Replacements in a nanobody against a cyanobacterial TPR protein

Target, the tetratricopeptide TPR_2 repeat protein from Cyanobacteriota: MDLNPANVRAWINQGVTFREMGLYDLAVENFDIAGIIGNSLHERIYAERGRAYHLRGDWNCAVADYQNALELLALQPNLINYQQKVQSWLDELLDPSKNFLD

Starting nanobody: QVQLVETGGGLVQPGGSLRLSCAASGFTFSSAFMGWARQVPGKGLEWVSYIFANGLAGYQDSVKGRFTISRDNAKSTVYLQMNSLKPEDTAVYYCATTSGGSNRLSAVDSWGQGTQVTVSS

Backbone model:
């Protein structure tokens, strides 16, 4: 893991690792830092933070981040596979049959 | 204190329409997730439709194309327009929100008293 604070990619990768561990608060902090220190990869920052919000149960925040990510990804047709992944995350949240009460 | 009051239920024939309303108070409505869930006889509680603060909405597959959720932030009211009603739509319909508190979970923390919808052939 690259600990250089100016390295946007390293902060994103660390955030994803925390999210995979179920440490969603730490994941969001890393994604927030990536957004503060960088001017690149905003579509990935939004998408991955949105997923952390989604899994943490912050549905309004998740939907907002996913929409921002998809808006930026629409301008980048070379990232269609990533766009499809992010869309599938949003679709999961928007499908009431996949979100059980209790 | 959060209050949710559902109205608009009743008895209707198959193919008919009803419009449910949920008047909300005691929280910042314009920033809230709002949803409609139903208790079908002999089944558990299930989401029907919900709407996010930004206006995006989700619909259960069985109601897509027939039901429309909407919100009026000026009136702090969420609506469910139900068209082409079927006997299997018979249920008590509840308005719900996640109003705050321990909002790190997807748990709904506030419910209305419910309104009965009966679709009888």
């Amino acid at each position: 893991m690259d600990l250089n604070p100016a390295n946007v990619r390293a902060w994103i990768n660390q955030g994803v690792t925390f999210r995979e561990m179920g440490l969603y608060d730490l994941a969001v902090e890393n994604f927030d830092i990536a957004g503060i220190i960088g001017n690149s990869l905003h579509e990935r920052i939004y998408a991955e933070r949105g997923r952390a919000y989604h899994l943490r149960g912050d549905w309004n925040c998740a939907v907002a981040d996913y929409q921002n990510a998809l808006e930026l990804l629409a301008l980048q047709p070379n990232l269609i596979n990533y766009q499809q992944k992010v869309q599938s995350w949003l679709d999961e949240l928007l499908d009431p049959s996949k979100n059980f009460l209790d | 204190q959060v209050q949710l009051v559902e109205t608009g239920g009743g008895l209707v024939q198959p193919g008919g329409s009803l419009r449910l309303s949920c008047a909300a108070s005691g929280f910042t409505f314009s920033s809230a997730f709002m949803g409609w869930a139903r208790q079908v006889p002999g089944k558990g509680l299930e989401w029907v439709s919900y709407i996010f603060a930004n206006g995006l909405a989700g619909y259960q597959d069985s109601v897509k194309g027939r039901f429309t959720i909407s919100r009026d932030n000026a009136k702090s009211t969420v609506y469910l327009q139900m068209n082409s009603l079927k006997p299997e739509d018979t249920a008590v319909y509840y308005c719900a929100t996640t109003s705050g508190g321990s909002n790190r979970l997807s748990a709904v923390d506030s419910w209305g008293q419910g309104t009965q919808v009966t679709v009888s052939s």

The site combines helical target residues, including W59, N60, V63, Q67, L93, L94 and P96, with a loop containing N99 to D102. Numbering is sequential along each chain rather than by an antibody scheme, and residues belong to the nanobody unless marked as the target's. All structures and effects on binding here are predictions, not measurements. Each mutant is built on and compared with the parent sequence, the best design up to that point.

1. What does R104→K + L105→K do in CDR3? Result: The mutant comes out far behind in the prediction. In the parent, R104 makes a backbone hydrogen bond with target G57, despite sitting near the like charge of target R56, and L105 only grazes target G57. The mutant cannot be placed reliably, so neither lysine can be singled out.

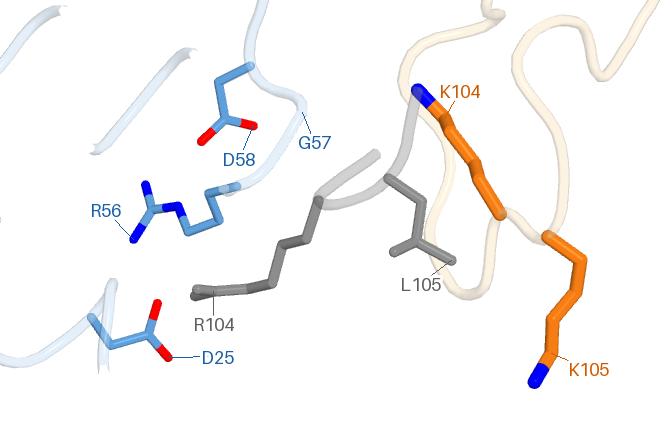
R104→K + L105→K on the parent's pose near target R56 and G57, with old side chains gray, new ones orange and target residues blue. Here and below, any dashes link polar atoms that lie close in one sampled model; a bond that most other predictions lack is treated as absent in the text.

2. How does L105→K + S106→I fare? Result: The calculation strongly disfavors it. Both original CDR3 residues merely brush target G57, and the mutant has no dependable pose. Such faint contacts do not explain so large a setback.

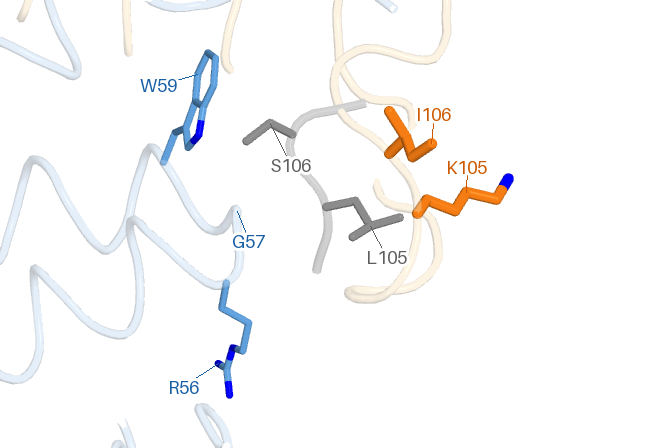
L105→K + S106→I on the parent's pose, with target R56, G57 and W59.

3. What happens with G58→A + L105→K? Result: It comes out ahead in the prediction and becomes the parent sequence. In CDR2, G58 hardly reached target L94 and P96, whereas the methyl group of A58 rests against both. K105 only skims target R56, and F52 gives up contact with target N60 and L93. Filling a small hydrophobic gap is a plausible source of the gain, though the alanine is not tested alone.

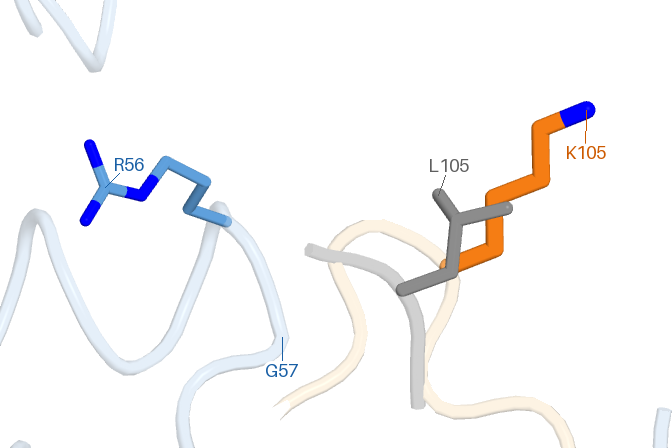
L105→K beside target R56 and G57.

4. What is the effect of F52→L + S106→D? Result: This pair is heavily disfavored by the calculation. The F52 ring in CDR2 lay against target W59, V63 and L94, while S106 touched and hydrogen-bonded to target W59. No trustworthy pose emerges. Leucine may be a poor substitute for a broad ring on this hydrophobic patch, but the aspartate could also contribute.

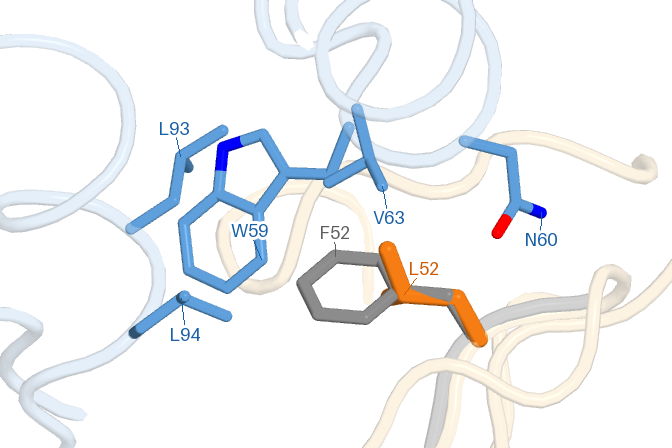
F52→L on the parent's pose, with target W59, V63 and L94.

5. How does Y50→R + G101→K compare? Result: The mutant falls far behind in the prediction. Y50 in CDR2 did two jobs, contacting target W59 and P96 while hydrogen-bonding to target N99 and the backbone of target L93. G101 in CDR3 was only lightly in touch with target N60. The mutant's placement is uncertain, but a flexible, charged arginine seems unlikely to do both of tyrosine's jobs.

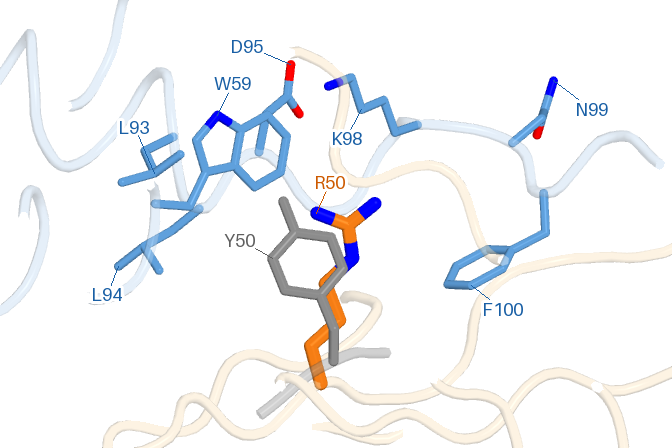
Y50→R with target W59, L93 and N99.

6. What comes of N54→G + S106→D? Result: It finishes about level in the prediction, and the parent sequence stays. Glycine at CDR2 position 54 loses the hydrogen bond to target Q67. D106 still leans on target W59, without serine's hydrogen bond. Neither bond appears essential here, and the tolerance of D106 points toward F52→L as the problem in mutant 4.

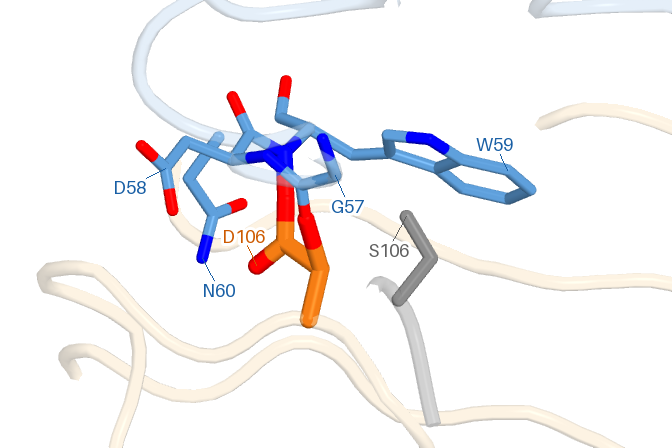
S106→D near target W59 and N60, with the parent laid onto the new pose.

7. What does T98→L + S106→I do in CDR3? Result: The calculation favors this mutant, and both replacements enter the parent sequence. Position 98 has no lasting target contact before or after. I106 trades serine's hydrogen bond for packing against both target W59 and N99, and a branched hydrocarbon plausibly suits the tryptophan ring. The pose also shifts: A53 meets target N60 and K105 meets target F100, while L45, Y50 and F52 each lose a contact. The gain cannot be assigned to either replacement, and mutant 2 shows that I106 depends on its context.

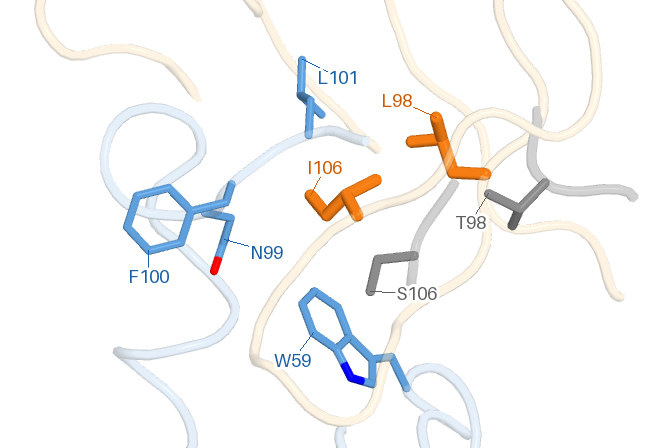
T98→L + S106→I with target W59 and N99, the parent laid onto the new pose.

8. How is S31→L + A53→E received? Result: It is strongly disfavored by the calculation. Position 31 in CDR1 and position 53 in CDR2 both keep their backbone hydrogen bonds to target N60, and E53 still sits against it. Elsewhere, K105 leaves target F100 and other contacts form. These changes do not account for the drop, though larger or charged side chains may fit poorly around target N60.

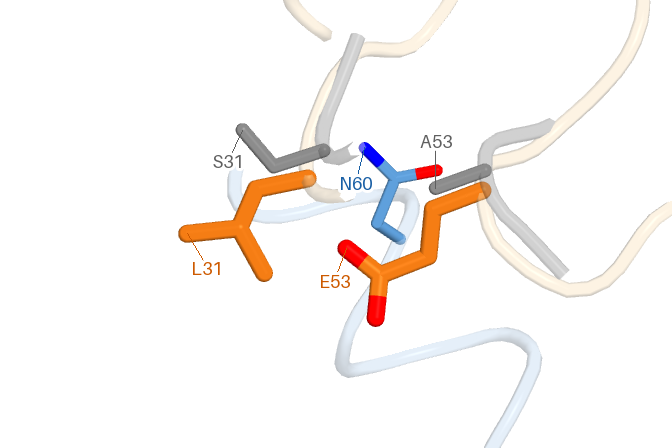
S31→L + A53→E around target N60.

9. What follows from F52→P + S102→A? Result: The prediction puts it far behind. P52 retains target V63 but loses target W59, while CDR3 position 102 just grazes target L55 either way. L56 gains contacts with target Q67 and L90, and K105 loses target F100. Losing the aromatic ring is the likelier cause, and proline may also strain CDR2.

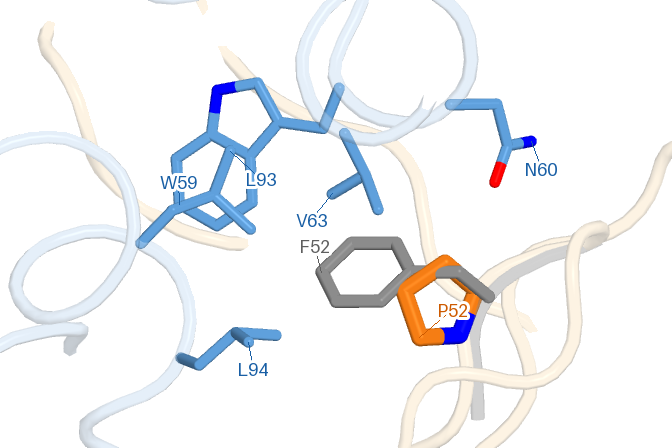
F52→P with target W59, V63 and L94.

10. What changes with G101→Y + R104→S in CDR3? Result: The calculation rates it about even with the parent sequence, which is kept. Where glycine made only glancing contacts, Y101 lies against target L101 and bonds through its backbone to target W59. R104 had a salt bridge to target E92 but sat near the positive target R51. S104 instead hydrogen-bonds to target H54 and E92 and touches target W59. The new contacts may simply offset the loss of the salt bridge and of K105's contact with target F100.

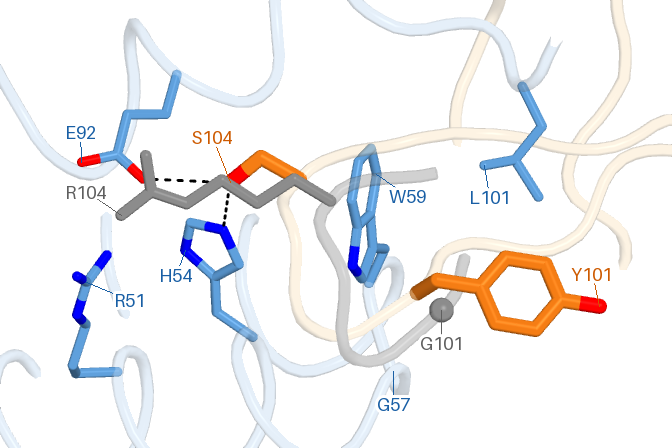
G101→Y + R104→S with target R51, H54, W59, E92 and L101.

11. How does N54→L + L56→N perform in CDR2? Result: The swap comes out far behind in the prediction. L54 touches target A64 in place of the hydrogen bond to target Q67, and N56 keeps target V63 but loses target L94. Since mutant 6 tolerated losing that bond, a polar amide on the hydrophobic patch is the stronger suspect, though leucine's bulk at 54 could matter too.

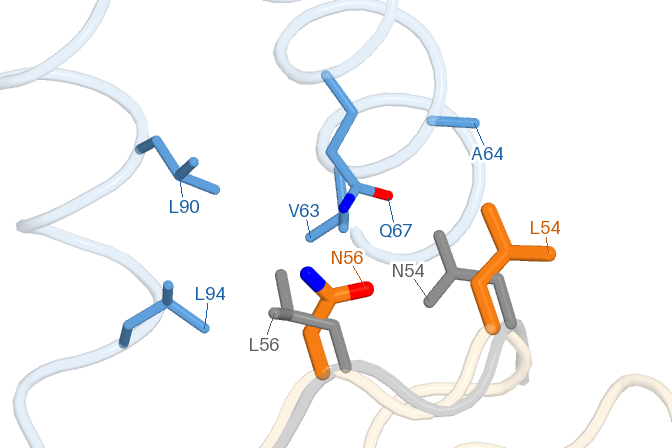
N54→L + L56→N with target V63, A64, Q67 and L94.

12. What about F52→L + G101→P? Result: The calculation disfavors it by a wide margin. F52 covered target W59 and V63, G101 skimmed target H54, G57 and W59, and the mutant finds no reliable pose. Proline may distort CDR3, but the large setbacks in mutants 4 and 9 also involve losing F52, which suggests that its ring matters.

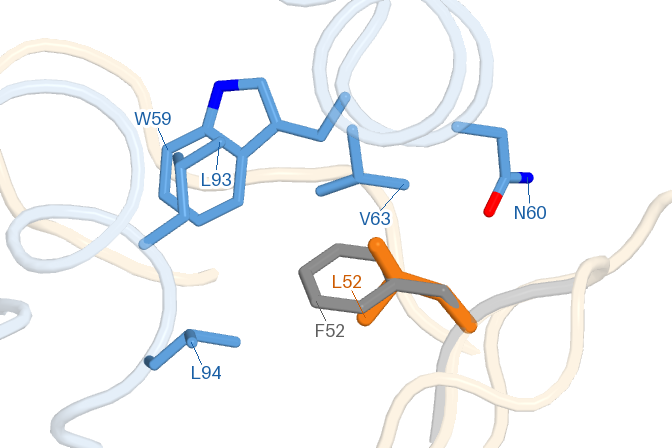
F52→L on the parent's pose, with target W59, N60 and V63.

13. Where does L98→K + R104→K land? Result: It comes out behind in the prediction. Unlike leucine, K98 reaches the target, hydrogen-bonding to the backbone of target G57. K104, however, loses the salt bridge to target E92 and holds no stable contact. Keeping the positive charge does not preserve arginine's role, and lysine may be costly where mutant 10's serine found other partners.

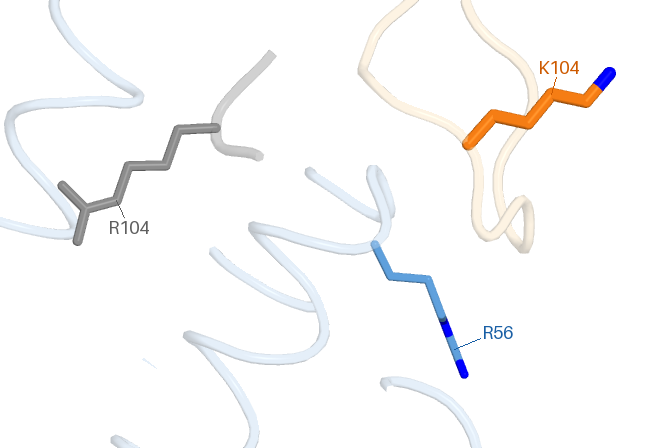
R104→K near target R56, with the parent laid onto the new pose.

14. What does N54→G + K105→L bring? Result: This mutant is disfavored by the calculation. The hydrogen bond from N54 to target Q67 disappears, L105 rests on target F100 just as lysine did, and I106 gains a backbone bond to target D102. The lost bond may matter more here than in mutant 6, or lysine may better suit the acidic target D102 nearby. The contacts do not settle which.

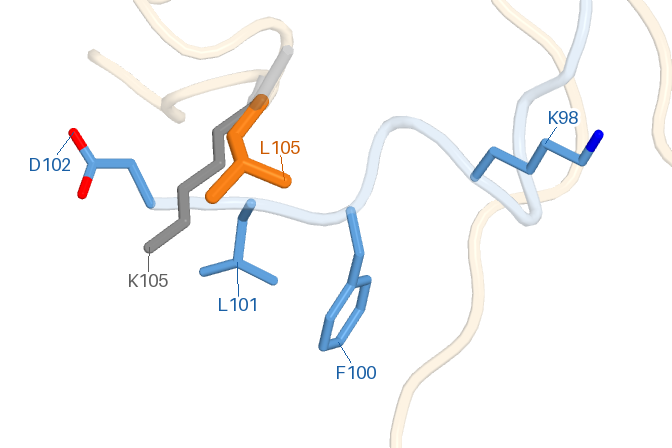
K105→L with target K98, F100 and D102.

15. How does S99→G + N103→G affect the design? Result: It comes out ahead in the prediction, and the parent sequence takes both glycines. Neither original CDR3 residue held a stable target contact. Now G103 hydrogen-bonds through its backbone to the backbone and side chain of target H54, G99 brushes target W59, and G100 gains a backbone bond to that tryptophan. Glycine's flexibility probably lets the loop settle closer, although the two replacements cannot be separated.

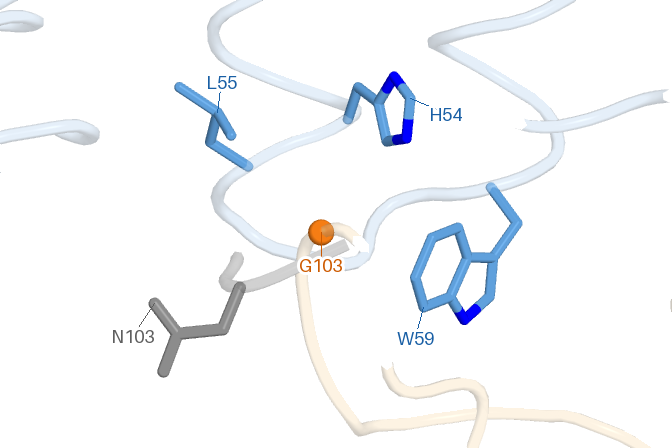
N103→G with target H54, L55 and W59, the parent laid onto the new pose.

16. What does S102→Q + A107→T do in CDR3? Result: The calculation ranks it behind the parent sequence. S102 lay lightly along target H54 to G57 and W59, but Q102 grazes only target L55, and T107 loses alanine's faint contact with target D102. The backbone bonds of G100 and G103 also vanish, suggesting that the larger side chains disturb the loop's close fit.

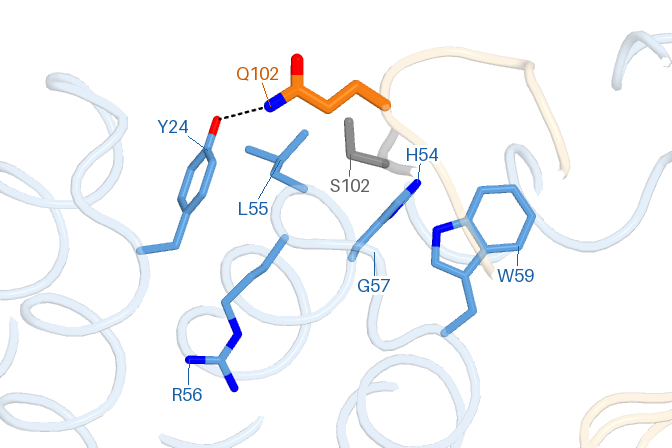
S102→Q with target H54, L55, G57 and W59.

17. How does Y59→G + R104→P turn out? Result: It trails far behind in the prediction, with no credible pose. Y59 in CDR2 only brushed target L94 and P96, while R104 made a backbone hydrogen bond with target F100. Proline lacks an amide hydrogen and restricts the backbone, so it may break that pairing. Removing the tyrosine could also unsettle CDR2.

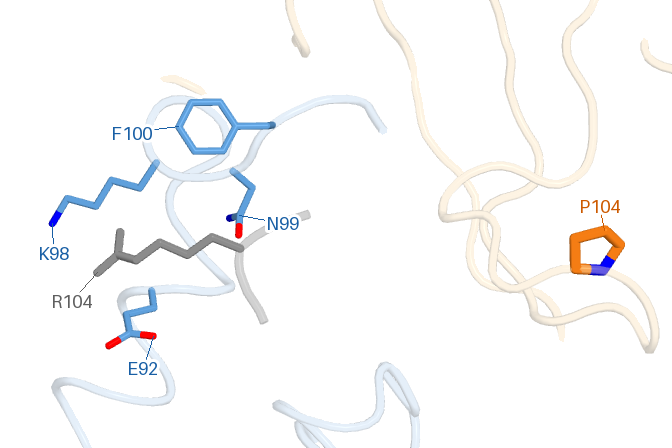
R104→P on the parent's pose, with target E92, N99 and F100.

The best design overall is mutant 15, carrying G58→A + T98→L + S99→G + N103→G + L105→K + S106→I. It comes out far ahead of the starting nanobody in the prediction, with a confidently modelled interface.

Its sequence is: QVQLVETGGGLVQPGGSLRLSCAASGFTFSSAFMGWARQVPGKGLEWVSYIFANGLAAYQDSVKGRFTISRDNAKSTVYLQMNSLKPEDTAVYYCATLGGGSGRKIAVDSWGQGTQVTVSS

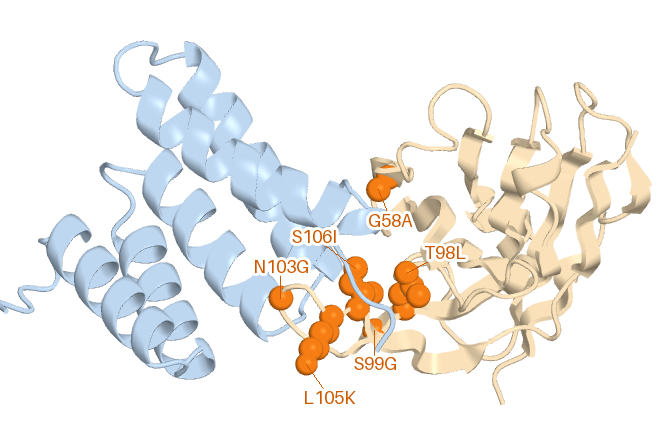
The whole final complex, with the target pale blue, the nanobody pale orange and side chains that differ from the start as orange spheres.

What does this target want from a binder? The predictions favor hydrophobic cover over target W59, V63, L94 and P96: aromatic rings at F33, Y50 and F52, leucine at 56, alanine at 58 and isoleucine at 106. Framework W47 and W111 rest against target L101. Polar contacts complete the interface, with Y50 bonding to target L93 and N99, N54 to target Q67, and the backbones of the small S31 and A53 to target N60.

In CDR3, the predictions favor glycines at 99 and 103 and a small residue at 102, with the loop's backbone bonding to target H54, W59, F100 and D102. K105 lies against target D102, and arginine remains at 104, though serine there is tolerated alongside Y101.

The calculation disfavors mutants that remove the rings at 50 or 52, make 56 polar, enlarge 31 and 53 together, put lysine at 104, or introduce proline at 52, 101 or 104. Every replacement is tested with a partner, so these preferences for single positions remain inferences.